# Fitting an antibody to the potassium transporter TrkA

This site on the potassium transporter TrkA poses a problem of mixed chemistry. Nonpolar side chains lie beside charged groups and exposed backbone, so a binder has to cover greasy surface without stranding polar atoms that would otherwise bond to water.

Target sequence, which may be one domain of the protein: MAGQVPITETPLPGIGTQYTLSTTAGRAISVVAGRDGVRRIAFYNVDDPDACGPGVRLTRAEALALAELLAED

Starting antibody Fv: VH: EVQLVESGGGLVQPGGSLRLSCAASGYTFTSYSINWVRQAPGKGLEWVGDILILFDIINYNQNFKDRFTISRDKSKNTAYLQMNSLRAEDTAVYYCARIDFYSPPGEISFYWGQGTLVTVSS VL: DIQMTQSPSSLSASVGDRVTITCRASESLVYDGTIVLNWFQQKPGKAPKLLIYSVSKLESGVPSRFSGSGSGTDFTLTISSLQPEDFATYYCHQMASYPRAFGQGTKVEIK

Co-folded model of the target and the binder:
């Protein structure tokens, strides 16, 4: 079975690329992978994205650490 | 219907400050960017800066970076242009514009406000 | 910074004429495989209106007499048969990199 989650890629000219995936219960995760190596991540309800906070800015090291935590069994 | 309404323009003396507002309605405010573009009387269009609303990513034309600040208030669906240390050459109509980036790439839309006039004169 | 130079700065033409406006960028406008060059029309006292996006794509509601072409650093806006309502100033605009930039504009006057 393919375990891939659909991810929408949106180029942001001059900034980087935005990746968005939908999760269960009508939520979404957006990540901006900046050309400067910085990762910005936001979590929001698809129906009311304006209610979310400003997101979290991660250095490259912090993003790698988060990726390892999320992959932990 | 998408609408952008600029306000806050007016007459101000050199060295003064002014805050412009771009009130947005008819769409999900955080899903897009807002650009500030100005046009001096009889002159061409000049990009001032922009903000990607969801992530508060802000970019400036370097000519203005030390005097102008872009911000937003998501609760009011409003973007701001704070202008300080104003000079005569800052006299212009100031527009805000929503720019859409789409997936698949290559689809772009622009929505402009009506503009607000700033006059910097003694 | 990318410089955007339009030619001519102004022109006069008659209704029915074919009008060509050029825009030159000092650097390539390719971003992630797409050329991010737009054309705007502006009439006096009004906000700009998008005509052409991504070099050659016609915005919804724009008459088919408008077309765009070009590649690399050289771009063209063409009006195949000028109409009285096409009296306006036209701007090219790049969004490939920061800072964003407009050309200086081309004023089209009807004889």

All structures here are computed, and every change in binding is a prediction rather than a measurement. Antibody residues are marked heavy or light and numbered sequentially along each chain; unmarked residues belong to TrkA. Each design is made from, and compared with, the best so far, called the template.

At the start, the CDR-H1 loop lies against Pro49 and Asp50, while CDR-H2 covers the strands around Ala42. CDR-H3 and the light chain surround the stretch from Leu12 to Gly16.

## Heavy Phe29 to Arg

What happens when a positive charge replaces this aromatic ring in CDR-H1?

Result: The design is a better predicted binder and becomes the template. Heavy Phe29 bonds to Asp50 through its backbone, whereas the arginine has no lasting contact. Heavy Thr30 also leaves Asp50, gaining hydrogen bonds to Gln18 and contact with Tyr44, so the benefit probably comes from the loop settling differently.

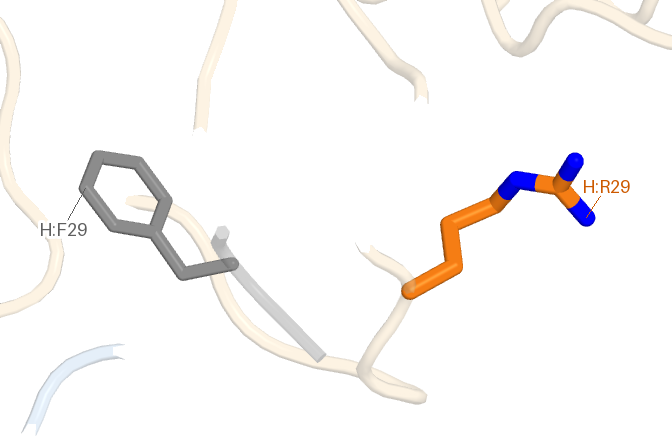
Heavy Phe29 to Arg, with the old side chain (gray) overlaid on the new pose (orange) and no target residue (blue in other close-ups) near enough to draw. The close-ups each come from a single predicted structure, whose polar contacts are dashed; the text follows the consensus of the predictions, so the two can differ.

## Heavy Thr30 to Pro and heavy Ser103 to Pro

How do prolines in CDR-H1 and CDR-H3 fare?

Result: Together they give a better predicted binder, and both carry forward. Heavy Pro30 keeps threonine's backbone bond to Gln18 and its contacts with Tyr44 and Pro49, losing the side-chain bond. Heavy Pro103 rests on Thr8, where serine only grazes Glu9 and Pro11. Heavy Ser31 and heavy Tyr32 gain hydrogen bonds to Gln18 and Asp50 respectively, although heavy Arg72 loses a salt bridge to Asp50. Stiffer loops may help, but neither proline can be credited alone.

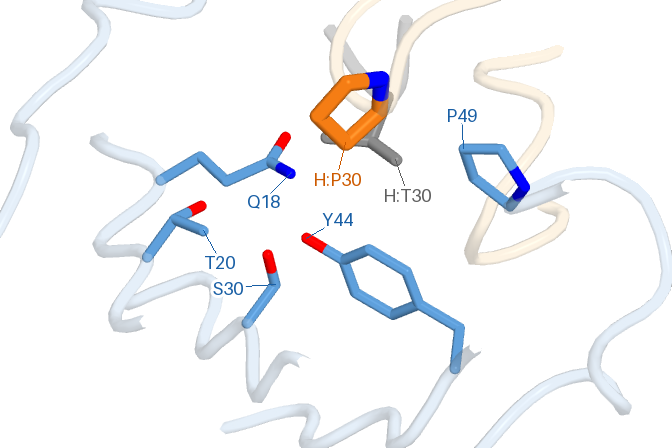
Heavy Thr30 to Pro, with Gln18, Tyr44 and Pro49.

## Heavy Arg29 to Ser, heavy Asp56 to Gly and light Tyr31 to Phe

Does removing two charges and a ring hydroxyl matter?

Result: Predicted binding is about the same, so the template stays. Heavy position 29 still brushes Pro49 and Asp50, and heavy position 56, in CDR-H2, gives up a faint contact with Pro54. In CDR-L1, light Phe31 loses tyrosine's hydrogen bonds to the Leu12 and Gly16 backbone but adds packing against Gly14 and Gly16, which may compensate.

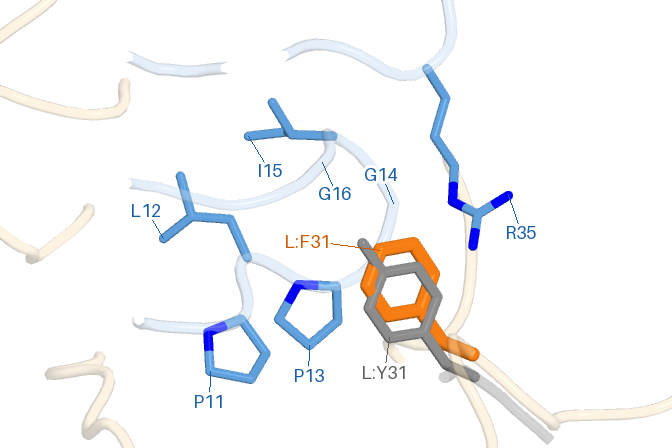
Light Tyr31 to Phe, with Pro11 through Gly16 and Arg35.

## Light Asp32 to Asn and light Ser97 to Asp

What follows when a negative charge moves from CDR-L1 to CDR-L3?

Result: This is a comparable predicted binder, and neither replacement is kept. Light Asp97 forms a salt bridge with Arg35 in place of serine's slight contact with Gly14. Light Asn32 just reaches Pro11 and Thr17, where aspartate has no steady partner. The salt bridge may only repay the cost of drawing its charges out of water.

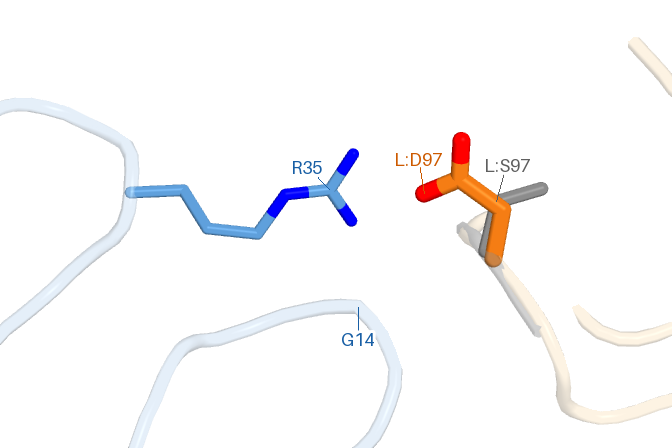
Light Ser97 to Asp, with Gly14 and Arg35.

## Heavy Ser31 to Ile

How does a branched hydrocarbon compare with a small hydroxyl side chain in CDR-H1?

Result: Isoleucine makes a poorer predicted binder and is dropped. It lies against Leu12 and Gln18 but cannot supply serine's hydrogen bond to Gln18. Heavy Pro30 also loses its bond to Gln18, and heavy Thr28 and heavy Tyr32 lose theirs to Asp50, suggesting that serine helps seat the whole loop.

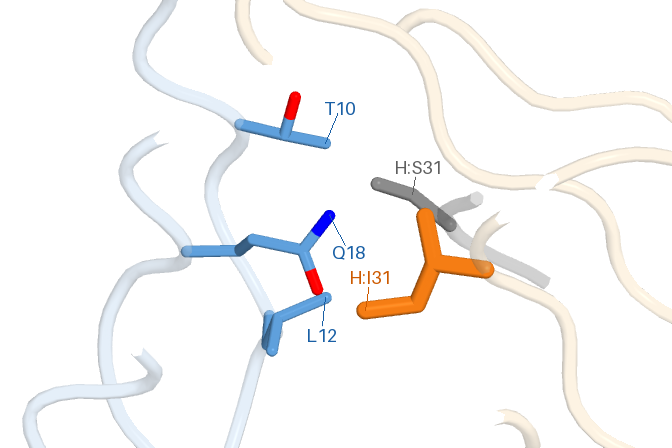
Heavy Ser31 to Ile, with Thr10, Leu12 and Gln18.

## Heavy Ser31 to Ile and heavy Ile57 to Leu

What if that isoleucine comes with a change of branching in CDR-H2?

Result: The pair yields a poorer predicted binder, leaving the template in place. Heavy positions 30 and 31 again lose their hydrogen bonds to Gln18, the likely cause. Heavy Leu57 retains contact with Arg40 but lets go of Ile15.

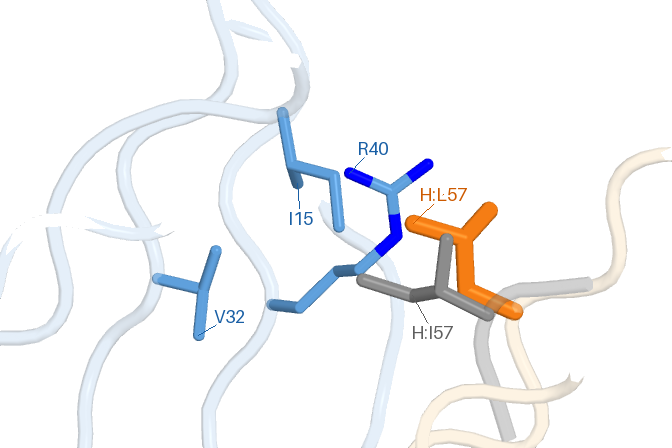
Heavy Ile57 to Leu, with Ile15, Val32 and Arg40.

## Heavy Ser31 to Ile and heavy Pro104 to Gly

How does the same isoleucine behave alongside a more flexible CDR-H3?

Result: This too is a poorer predicted binder and is set aside. Heavy Gly104 skims Glu9 and Pro11, where proline has no stable contact. Both CDR-H1 hydrogen bonds to Gln18 disappear again, pointing to the shared isoleucine.

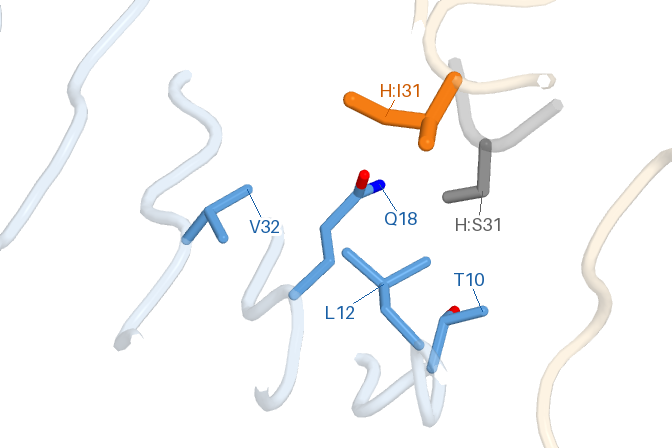
Heavy Ser31 to Ile, with Thr10, Leu12, Gln18 and Val32.

## Light Val36 to Ile

What does one extra carbon do here in CDR-L1?

Result: Predicted binding hardly changes, and valine stays. Light Val36 touches Pro13, while isoleucine makes no persistent contact, so this bit of packing seems to contribute little.

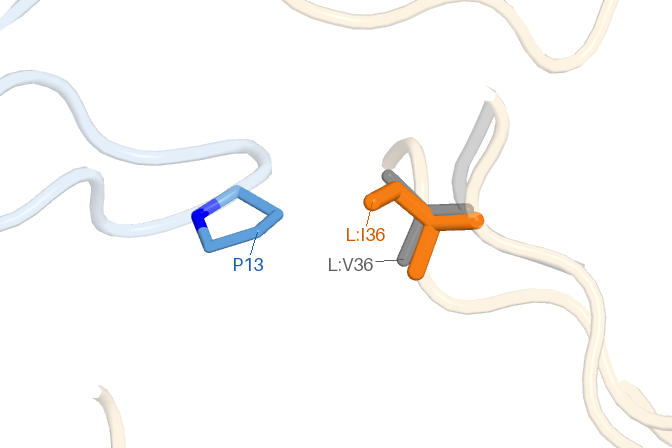
Light Val36 to Ile, with Pro13.

## Heavy Thr28 to Ala, heavy Arg29 to Ser and heavy Ile57 to Leu

What comes of two smaller side chains in CDR-H1 plus leucine in CDR-H2?

Result: A better predicted binder emerges, and all three replacements enter the template. Heavy Ala28 stays on Pro49 but loses threonine's packing and hydrogen bond with Asp50. Heavy Ser29 remains marginal beside Pro49 and Asp50, and heavy Leu57 meets Ile15 and Arg40 as isoleucine does. The contacts do not explain the gain.

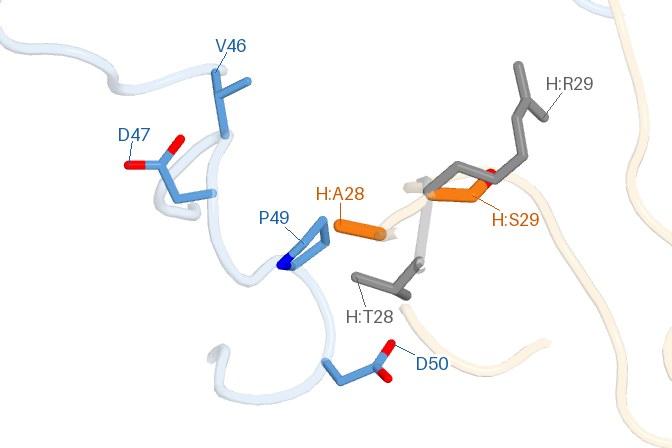
Heavy Thr28 to Ala and heavy Arg29 to Ser, with Val46, Asp47, Pro49 and Asp50.

## Heavy Ser31 to Thr

What if this CDR-H1 residue keeps its hydroxyl and adds a methyl group?

Result: The design is a poorer predicted binder, so serine remains. Heavy Thr31 presses against Thr10 and Gln18 without making serine's hydrogen bond to Gln18. The methyl probably keeps the hydroxyl from pointing toward its partner.

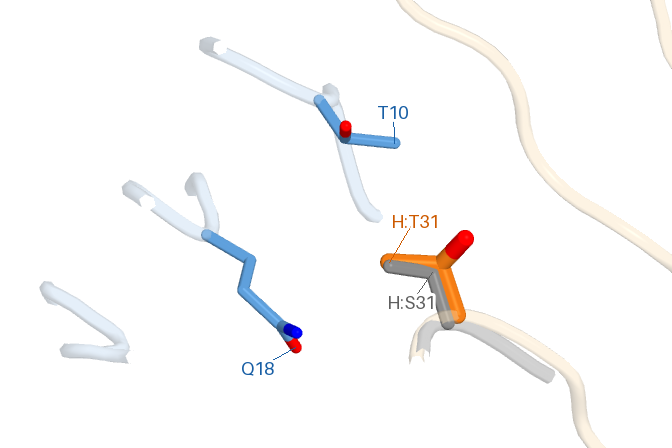
Heavy Ser31 to Thr, with Thr10 and Gln18.

## Heavy Ala28 to Met, heavy Leu54 to Tyr and heavy Leu57 to Ile

How do larger residues in CDR-H1 and CDR-H2 fare, with isoleucine restored?

Result: They produce a poorer predicted binder and are not kept. Heavy Leu54 contacts Ala42, Tyr44, Pro49 and Cys52; tyrosine retains only Cys52 and adds a backbone bond to Gly55. Heavy Tyr32 and heavy Arg72 lose their bonds to Asp50. Heavy positions 28 and 57 keep their partners, making tyrosine the likeliest cause, though it is not tested alone.

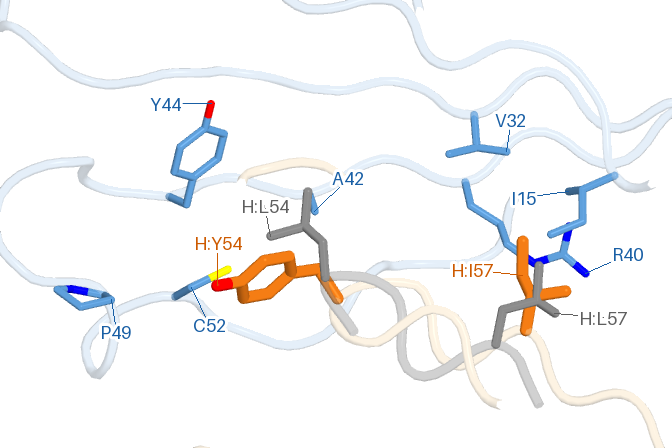
Heavy Leu54 to Tyr and heavy Leu57 to Ile, with Ile15, Arg40, Ala42, Tyr44, Pro49 and Cys52.

## Light Tyr31 to Trp and light Arg100 to Leu

What do a larger ring in CDR-L1 and one less charge in CDR-L3 bring?

Result: The combination is a poorer predicted binder, and the template stands. Light Trp31 extends its packing to Pro11 and Gly16 but loses tyrosine's two hydrogen bonds. Light Leu100 leaves the target, forfeiting arginine's bond to the Pro13 backbone. Broader coverage apparently fails to offset these losses.

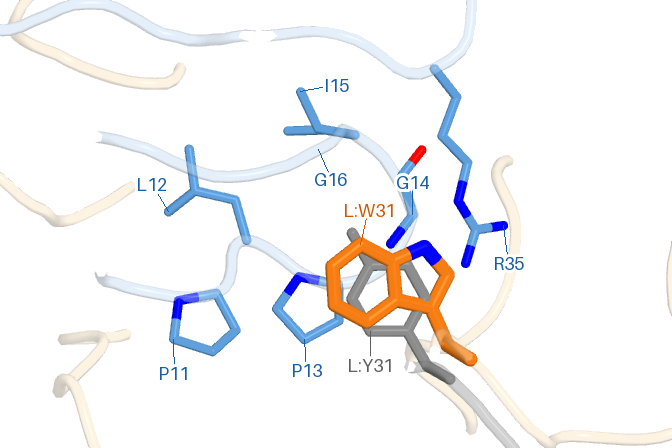
Light Tyr31 to Trp, with Pro11 through Gly16 and Arg35.

## Heavy Ser31 to Leu and light Val36 to Ala

What happens when CDR-H1 gains bulk and CDR-L1 sheds some?

Result: This is a far poorer predicted binder and is discarded. Heavy Leu31 trades the Gln18 hydrogen bond for packing against Thr10, Leu12 and Gln18. The bonds from heavy Pro30 to Gln18 and heavy Arg72 to Asp50 also go. Light Ala36 still touches Pro13, so suspicion falls mainly on the leucine.

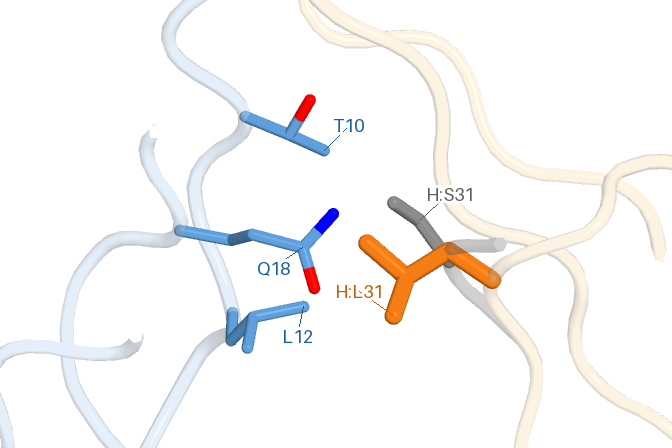
Heavy Ser31 to Leu, with Thr10, Leu12 and Gln18.

## Heavy Phe55 to Tyr, heavy Phe101 to Thr and light Tyr31 to Met

What is the effect of changing aromatic residues in CDR-H2, CDR-H3 and CDR-L1 together?

Result: The three make a poorer predicted binder, and none carries forward. Heavy Tyr55 keeps most of phenylalanine's strand contacts and adds hydrogen bonds to Gln18 and Ser30. However, heavy Thr101 only grazes Leu12 and Pro13, and light Met31 abandons the Leu12 to Gly16 stretch, retaining just Arg35. Losing two rings there plausibly outweighs the new bonds.

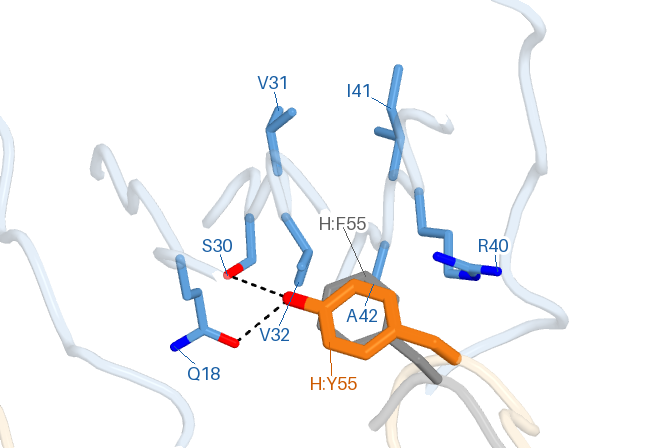
Heavy Phe55 to Tyr, with Gln18, Ser30, Val32 and Arg40 through Ala42.

## Light Tyr31 to Phe

What does removing this CDR-L1 hydroxyl do on its own?

Result: The design is a similar predicted binder, and the template keeps tyrosine. Hydrogen bonds to the Leu12 and Gly16 backbone vanish, but the ring still covers Leu12, Pro13, Gly14 and Arg35, and now Gly16. The ring appears to matter more than its hydroxyl.

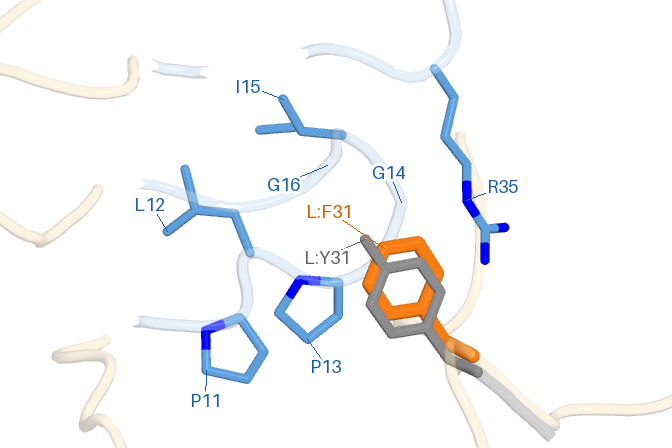
Light Tyr31 to Phe, with Pro11 through Gly16 and Arg35.

## Heavy Phe101 to Val

How does a smaller nonpolar residue compare with this CDR-H3 ring?

Result: Valine gives a poorer predicted binder and is not adopted. Heavy Phe101 rests on Leu12 and Pro13, whereas valine scarcely reaches Thr10, Pro11 and Pro13. Heavy Ser31 also loses its bond to Gln18. The position seems to need reach as well as nonpolar character.

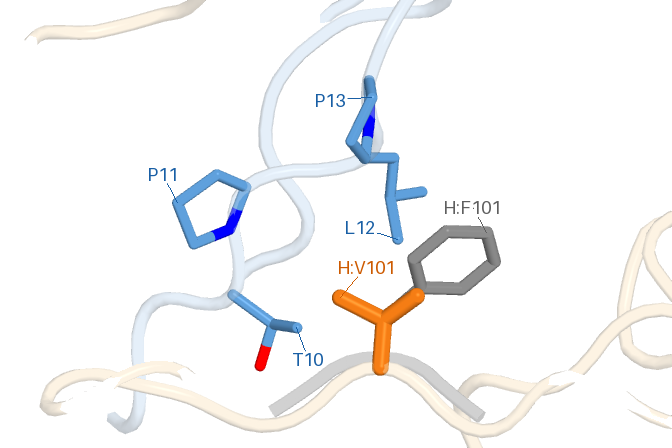
Heavy Phe101 to Val, with Thr10 through Pro13.

## Heavy Ser29 to Asp and heavy Leu54 to Val

What follows from an acid in CDR-H1 and a shorter side chain in CDR-H2?

Result: The design is a much poorer predicted binder, so the template holds. Heavy Val54 keeps Cys52 but loses Ala42, Tyr44 and Pro49. Heavy Asp29 lacks serine's faint contact with Pro49 and Asp50, and heavy Pro30 loses its Gln18 bond. Lost packing and repulsion from Asp50 could both contribute.

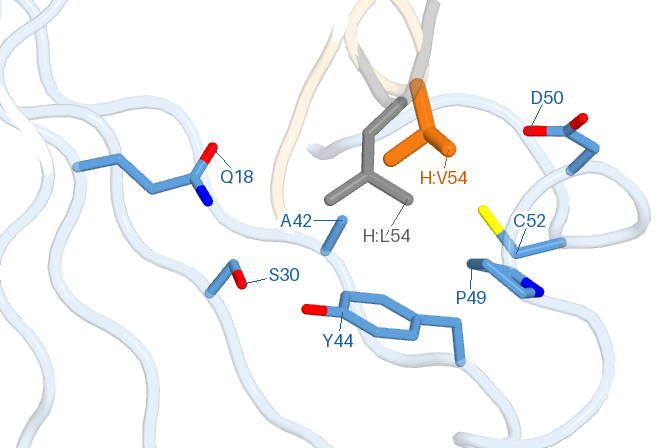
Heavy Leu54 to Val, with Ala42, Tyr44, Pro49 and Cys52.

## Heavy Leu54 to Phe, light Met95 to Gln and light Arg100 to Leu

How does a ring in CDR-H2 combine with two replacements in CDR-L3?

Result: The outcome is a far poorer predicted binder, which is not kept. Heavy Phe54 contacts Pro49, Asp50 and Cys52, leaving Ala42 and Tyr44. Light Gln95 meets Pro13 more closely than methionine does, but light Leu100 loses the bond to that residue's backbone. Heavy Tyr32 also releases Asp50. The individual effects cannot be separated.

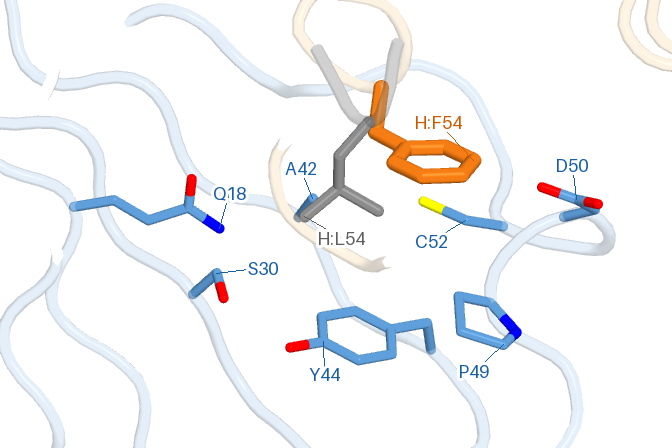
Heavy Leu54 to Phe, with Ala42, Tyr44, Pro49, Asp50 and Cys52.

## What TrkA wants from a binder

The best design combines five heavy-chain replacements: Thr28 to Ala, Phe29 to Ser, Thr30 to Pro, Ile57 to Leu and Ser103 to Pro. It is a far better predicted binder than the start, with a confidently modelled interface.

Final sequence: VH: EVQLVESGGGLVQPGGSLRLSCAASGYASPSYSINWVRQAPGKGLEWVGDILILFDLINYNQNFKDRFTISRDKSKNTAYLQMNSLRAEDTAVYYCARIDFYPPPGEISFYWGQGTLVTVSS VL: DIQMTQSPSSLSASVGDRVTITCRASESLVYDGTIVLNWFQQKPGKAPKLLIYSVSKLESGVPSRFSGSGSGTDFTLTISSLQPEDFATYYCHQMASYPRAFGQGTKVEIK

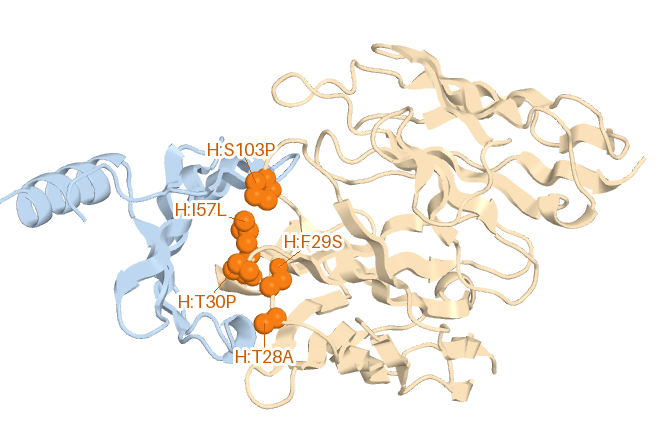
The final complex, with TrkA pale blue, the antibody pale orange and side chains that differ from the start as orange spheres.

The predictions favor a CDR-H1 that hydrogen-bonds to Gln18 through heavy Ser31 and the backbone of heavy Pro30, and to Asp50 through heavy Tyr32. Across the strands they favor nonpolar packing, with heavy Leu54 spanning Ala42, Tyr44, Pro49 and Cys52, alongside heavy Phe55 and heavy Leu57. Around Leu12 and Pro13 they favor rings, namely heavy Phe101 and either tyrosine or phenylalanine at light position 31, with light Arg100 bonding to the backbone.

The clearest things to avoid are enlarging heavy Ser31 and shrinking heavy Phe101. Replacing heavy Leu54 or light Arg100 also looks unfavorable, although that evidence comes only from combined replacements. An added salt bridge or hydrogen bond does not by itself ensure a better predicted binder.